User: The target is an ArsR family DNA-binding transcriptional regulator from Alphaproteobacteria.

Target sequence: MAERLSCETANLQARIDEASAFLKKLSNPDRLLICCALCDGERSVRELEDLLGIRQPGLSQQLAELREAGLVSARKAGKQVFYQLADPRVSRFISTMHDLFCS

Starting nanobody, numbered sequentially along the chain: QWQLVESGGGLVQAGGSLRLSCTASGFTDGDYDMGWYRQTAGNEREWVAFILPKFLARYADSVKGRFTISRDNAKNTVYLQMNSLKPEDTAVYYCAAYLKHKGGLSWGQGTPVTVSS

Predicted starting complex, target first:
Amino acid sequence: MAERLSCETANLQARIDEASAFLKKLSNPDRLLICCALCDGERSVRELEDLLGIRQPGLSQQLAELREAGLVSARKAGKQVFYQLADPRVSRFISTMHDLFCS
Amino acid sequence: QWQLVESGGGLVQAGGSLRLSCTASGFTDGDYDMGWYRQTAGNEREWVAFILPKFLARYADSVKGRFTISRDNAKNTVYLQMNSLKPEDTAVYYCAAYLKHKGGLSWGQGTPVTVSS
Repeated sequence: MAERLSCETANLQARIDEASAFLKKLSNPDRLLICCALCDGERSVRELEDLLGIRQPGLSQQLAELREAGLVSARKAGKQVFYQLADPRVSRFISTMHDLFCS
Repeated sequence: QWQLVESGGGLVQAGGSLRLSCTASGFTDGDYDMGWYRQTAGNEREWVAFILPKFLARYADSVKGRFTISRDNAKNTVYLQMNSLKPEDTAVYYCAAYLKHKGGLSWGQGTPVTVSS
């Protein structure tokens, strides 16, 4: 009993730390908007600039933050770079946020 | 043979309101992001508002609280309700649409808005 409770406590703390890091990355309005725009599929950096109105170099900086955190990934196609969501929890989180604030 | 047609521009006194409309036609896939840019003489087009996926609207700081973007998917039309207009809002307003397989924004012809003091 005690060792199982200790393992469950350690697992709970690791899950809390992971959730906290996830929320910290998505608390920035620009990063949240980028993730929102990627919910229907990949978009190039130019597409994101056009849709979101985020000025450079800020857009590239926010994409780098998201990529380093594993929330988005990039692929190169010719002269363009395309981004997509890389963590399936992001789209679920955005859907929940939409339900709470936009319903 | 797609087309974006804006309407609703004109002359209005400061503090007044205008409602711009943009109707999309000739598009084959029906799902496209739409929004508004504006341009003053001698400057590049300025992003004003877009509707993002799941109908989340985003606005430039200079228009927040005064402008509201909405869409009617049945009519393929996006609207920009502009309230509490200021002389600084004077510009040509352009409807813009993003088609995911085209790789760039498509533009309407523009509708002039003049806000007099």

Model: All structures and effects here are computed predictions, with no experimental confirmation.

User: What do F50→Y and K54→Y do in the binder's CDR2?

Model: This mutant is predicted to bind worse. Originally, binder F50 rests against target L51, while binder K54 touches target H98 and hydrogen-bonds to it through its own backbone. The mutant cannot be placed reliably, so a cost from putting a hydroxyl beside nonpolar target L51 is only an inference. The starting design remains the template for new mutations.

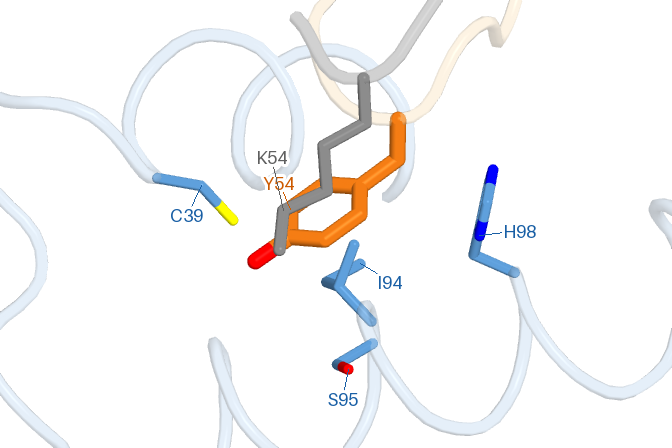
K54→Y near target C39, I94 and H98, with the old side chain gray, the new one orange and target residues blue. The close-ups each come from a single predicted structure, whose polar contacts are dashed; the discussion ignores those that don't recur across predictions.

User: What about F50→I with L52→H?

Model: The pair is expected to reduce affinity and is dropped. Binder F50 and L52 cover target L51 and L52, respectively. No dependable complex emerges, but losing an aromatic ring and adding a polar histidine may leave those leucines poorly matched.

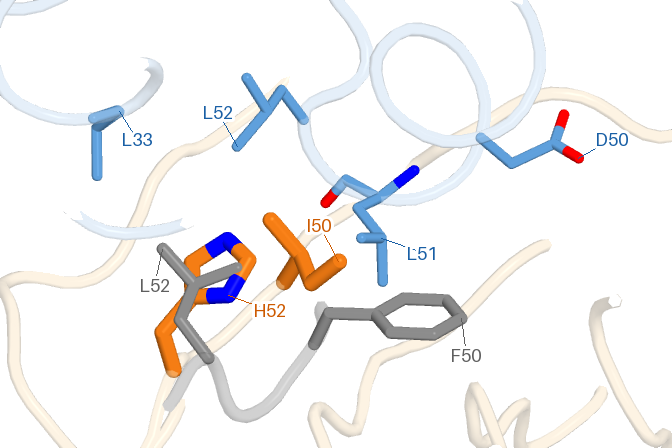
L52→H and F50→I beside target L33, D50, L51 and L52.

User: And Y98→L with G104→R in CDR3?

Model: These mutations are predicted to improve binding greatly, and both enter the template. Binder Y98 lay against target E47 and L51; leucine keeps those contacts and adds target D50. Binder W47 and L52 also gain packing against target L51, and W47 adds a hydrogen bond to the target D50 backbone. Binder position 104 has no stable contact before or after. The smaller leucine may permit closer seating, though the mutations are not separated here.

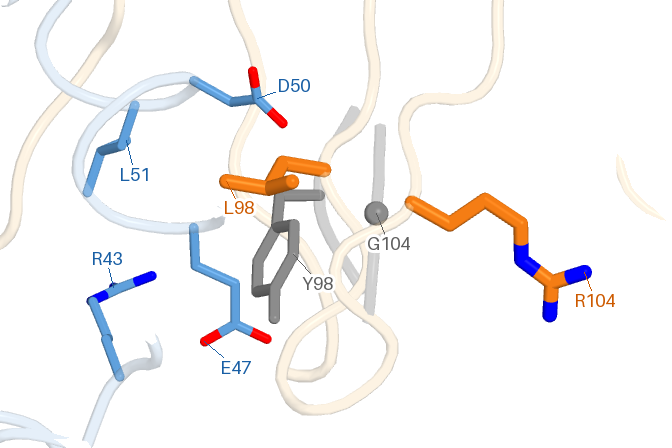
Y98→L and G104→R with target R43, E47, D50 and L51.

User: How do D33→Y, L56→K, L98→N and L105→T fare?

Model: Together they are computed to be highly unfavorable, so the template stays. Binder D33 forms a salt bridge with target R43, which tyrosine cannot replace. The binder leucines, which meet target C36, E47, D50 and L51, all become polar or charged. Any of these losses could matter, but the new arrangement is uncertain.

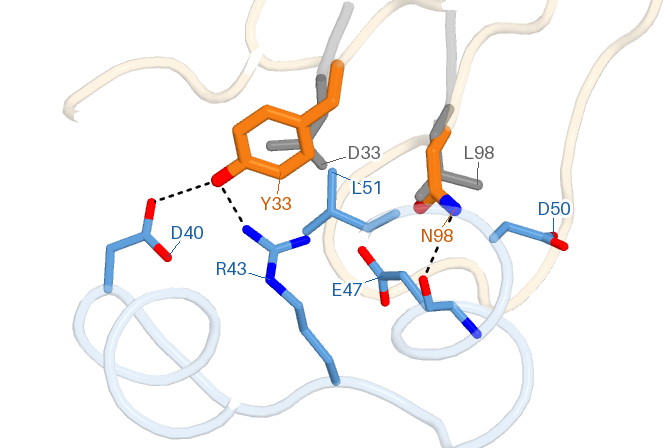
D33→Y and L98→N among target D40, R43, E47 and L51.

User: What happens with F50→V, L52→F, F55→R and L105→I?

Model: The mutant is predicted to bind far worse and is discarded. In the template, binder F50 and L52 sit on the target's leucines, binder F55 meets target H98, and binder L105 meets target D50. No trustworthy placement results. Most of the replacements remain hydrophobic, so altered shape may contribute alongside the new charge.

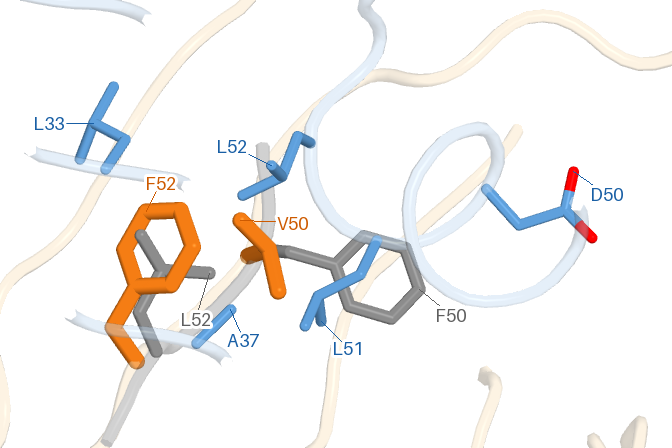
L52→F and F50→V near target L33, A37, L51 and L52.

User: And L52→I, P53→N, F55→W and R58→N?

Model: This set is expected to enhance affinity and becomes the template. Binder P53 simply lay against target C36, A37 and D40, whereas asparagine, whose amide both donates and accepts, hydrogen-bonds to the target C36 backbone and R43. The larger binder W55 reaches target I94 as well as H98. Binder I52 trades target L33 for A37 while holding L51 and L52. Binder N58 still touches target L33 but loses arginine's other contacts, including a salt bridge to target D30. The gains apparently outweigh that loss.

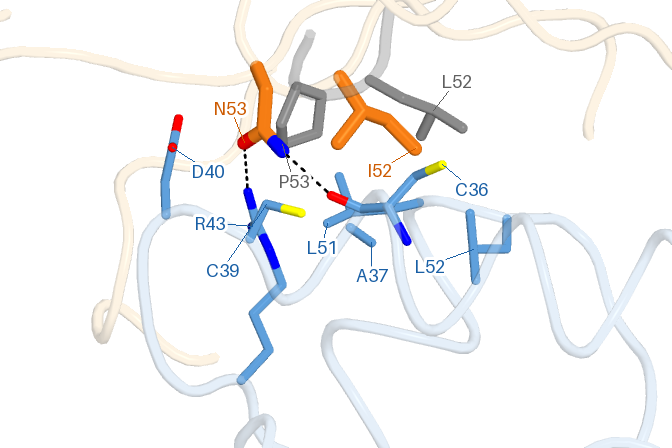
P53→N and L52→I with target C36, A37, D40, R43 and L51.

User: What follows from I52→P and W55→L?

Model: They are predicted to impair binding severely, and neither is kept. Binder I52 spans target A37, L51 and L52, and binder W55 covers target I94 and H98. The mutant's geometry is unresolved, but proline may distort the loop, and leucine offers less surface than tryptophan.

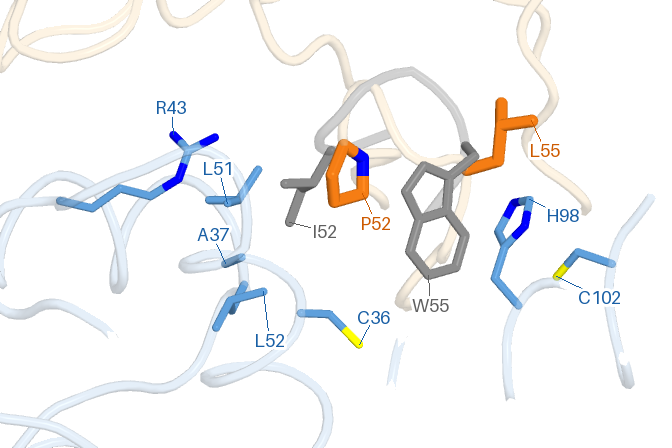
I52→P and W55→L beside target A37, L51, L52 and H98.

User: How about L98→I with G103→Y?

Model: This is computed to be unfavorable, leaving the template unchanged. Binder I98 keeps target L51 but shifts from E47 to D50. Binder G103 had a backbone hydrogen bond to target E47; tyrosine instead lies along target R46, E47 and D50, hydrogen-bonding to D50. Binder K100 gains a salt bridge to target D40 but nears positive R43, and binder W55 loses target I94. The added contacts seem not to repay the rearrangement.

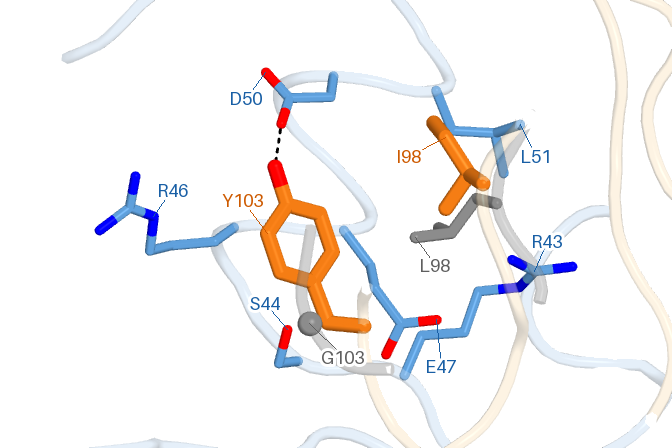
G103→Y and L98→I with target R46, E47, D50 and L51.

User: What do D29→V and R104→G do?

Model: Predicted binding is essentially unchanged, so the template stays. Neither binder position holds a lasting contact before or after, although binder I52 slips off target L52. This hints that Y98→L mattered more than G104→R earlier, with D29→V complicating the comparison.

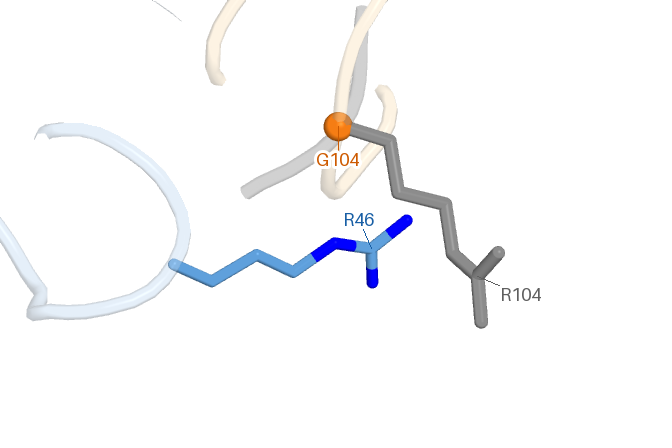
R104→G near target R46.

User: And I52→L, L56→F, L98→Y and K100→R?

Model: These are expected to reduce affinity sharply and are not adopted. Binder L52 touches only target A37, losing L51 and L52. Binder K100's hydrogen bond to the target D40 backbone gives way to an arginine close to target R43, probably a repulsive pairing. Binder F56 and Y98 retain their predecessors' partners. Leucine at binder position 52 reached the target's leucines in earlier templates, so its withdrawal likely depends on its neighbors.

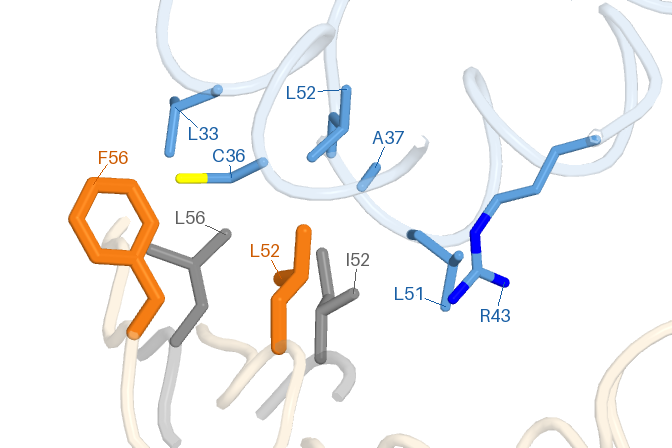
I52→L and L56→F among target L33, C36, A37, L51 and L52.

User: What about L56→I, N58→I, K102→N and R104→Y?

Model: This mutant is predicted to bind worse, and the template holds. Binder I56 keeps target C36 but loses L33, and binder W55 loses target I94. Binder I58 adds target L52, binder N102 grazes target E47, and binder Y104 newly hydrogen-bonds to target R46. Those additions may not offset the lost CDR2 packing.

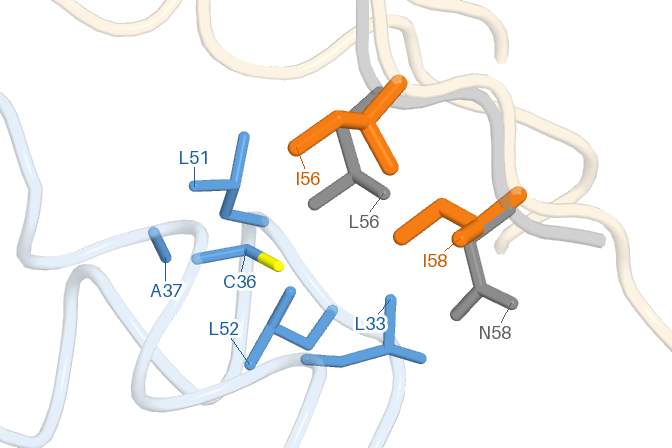
L56→I and N58→I beside target L33, C36 and L52.

User: How do N53→L, N58→R, L98→G and H101→G turn out?

Model: The combination is computed to be strongly unfavorable and is set aside. Binder L53 cannot make asparagine's side-chain hydrogen bonds to target C36 and R43, and binder G98 has no side chain to cover target E47 and L51. Binder R58 restores the salt bridge to target D30, and the binder G101 backbone bonds to target E47, but apparently neither compensates.

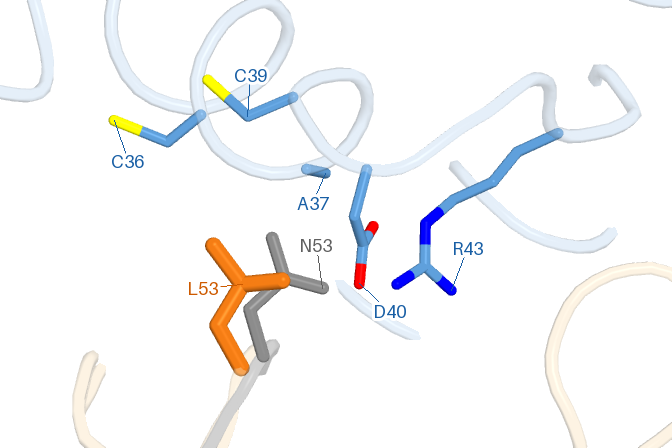
N53→L with target C36, A37, D40 and R43.

User: And M34→T with A57→L?

Model: The pair is predicted to improve binding and joins the template. Neither binder position steadily touches the target, before or after. Binder N53 gains a hydrogen bond to the target A37 backbone, while binder W47 loses one to target D50. An indirect shift of the loops is possible, but the contacts do not clearly explain the gain.

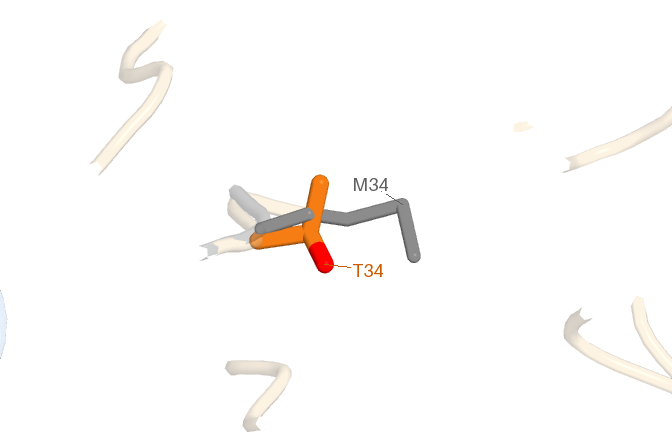
M34→T, with no target residue close enough to be drawn.

User: What comes of L98→S and L105→V?

Model: They are expected to reduce affinity, so both leucines stay. Binder S98 hydrogen-bonds to target E47 but gives up leucine's packing against E47 and L51, while binder V105 still meets target D50. Binder D33 also approaches the like-charged target E47, and binder N53 loses its bond to target A37. A polar contact seems a poor exchange for nonpolar coverage here.

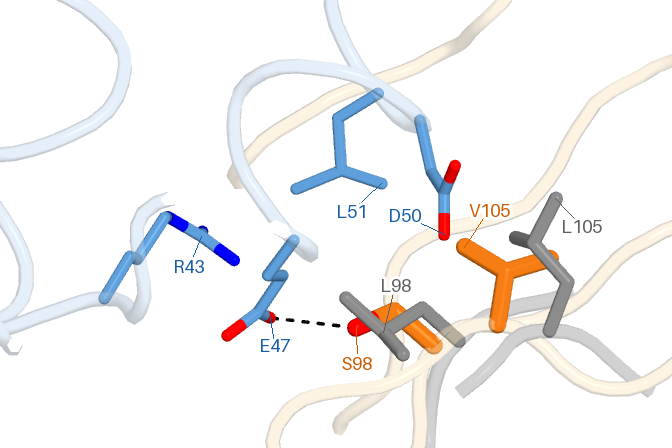
L98→S and L105→V near target E47, D50 and L51.

User: What about L56→A and R104→E?

Model: These are predicted to impair binding and are not carried forward. Binder R104 sits near positive target R46 in this template; glutamate removes that pairing but brushes negative target D50. The short binder A56 keeps target C36 and loses L33, while binder N53 loses target A37 and D40. A loosened CDR2 is a plausible cause.

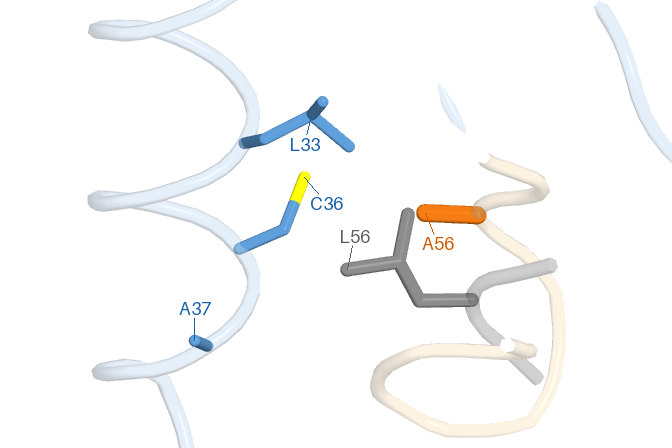
L56→A beside target L33, C36 and A37.

User: And F50→Y, N53→S, L56→V and L98→M?

Model: This mutant is predicted to bind much worse, so the template stands. No reliable complex is available for comparison. Serine may be too short to link target C36, A37 and R43 as binder N53 does, and the other mutations reshape side chains covering target L33, C36, E47 and L51.

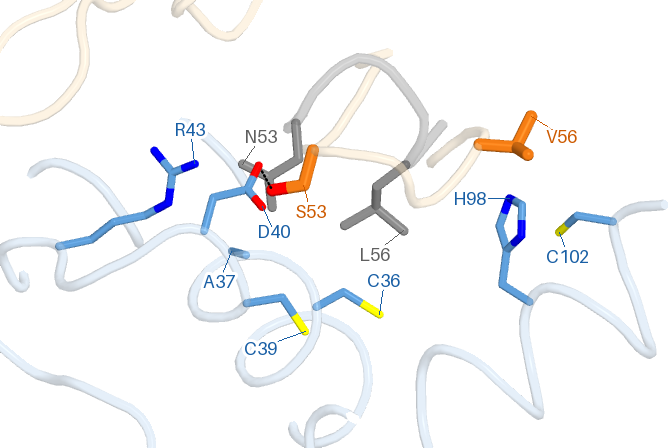
N53→S and L56→V with target C36, A37, D40 and R43.

User: How about F50→I, L56→I, R104→K and L105→Y?

Model: They are computed to be very unfavorable and are dropped. Binder F50, L56 and L105 normally meet target L51, L33 and C36, and D50, respectively, but the mutant's contacts cannot be assigned with confidence. Since lysine preserves the charge, altered shape at the packing positions is the likelier explanation.

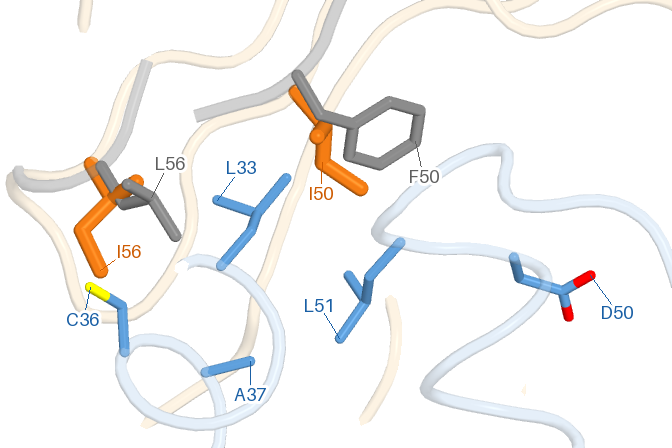
L56→I and F50→I among target L33, C36, D50 and L51.

User: What do L99→I and L105→P do?

Model: The pair is expected to reduce affinity and is not kept. Binder I99 skims target E47, where leucine made no regular contact, and binder P105 still touches target D50. Binder K100 and H101 even gain contacts, so the interface does not account for the result. Proline may strain CDR3.

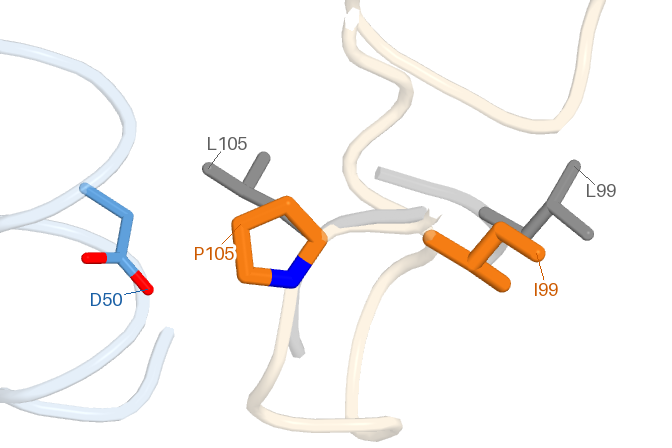
L105→P and L99→I near target D50.

User: Which design is best overall?

Model: The template carrying M34→T, L52→I, P53→N, F55→W, A57→L, R58→N, Y98→L and G104→R. It is predicted to bind far better than the start, with a confidently modelled interface.

Its sequence: QWQLVESGGGLVQAGGSLRLSCTASGFTDGDYDTGWYRQTAGNEREWVAFIINKWLLNYADSVKGRFTISRDNAKNTVYLQMNSLKPEDTAVYYCAALLKHKGRLSWGQGTPVTVSS

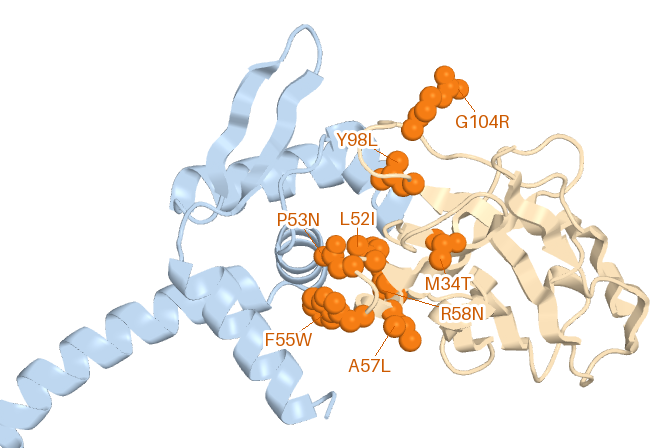
The whole final complex, with the target pale blue, the binder pale orange and side chains that differ from the start as orange spheres.

User: What does this target want from a binder?

Model: The predictions favor closely fitted hydrophobic cover over target L51 and L52, supplied by aromatic W47 and F50 and aliphatic I52 and L98 on the binder. Binder L56 extends that cover to target L33 and C36, and the broad ring of binder W55 reaches target C36, I94 and H98. Binder L105 lies against target D50.

Around this patch, they favor well-placed polar groups: an acid at binder position 33 to pair with target R43, and an amide at binder position 53 to link target R43 with the backbone of C36 and A37. Binder framework residues Y37 and W47 hydrogen-bond to the target backbone at D50 and L51. The salt bridge to target D30 and the arginine at binder position 104 appear dispensable, while binder T34 and L57 are favored as a pair without direct contact.

The predictions disfavor mutants that replace binder F50 or L56, make binder position 98 tiny or polar, remove the amide of binder N53, or put proline at binder position 52 or 105. Because the mutations come in groups, these preferences are inferences, but they suggest that side-chain shape matters even among hydrophobic residues, and that new contacts at the edge are not worth disturbing the central packing.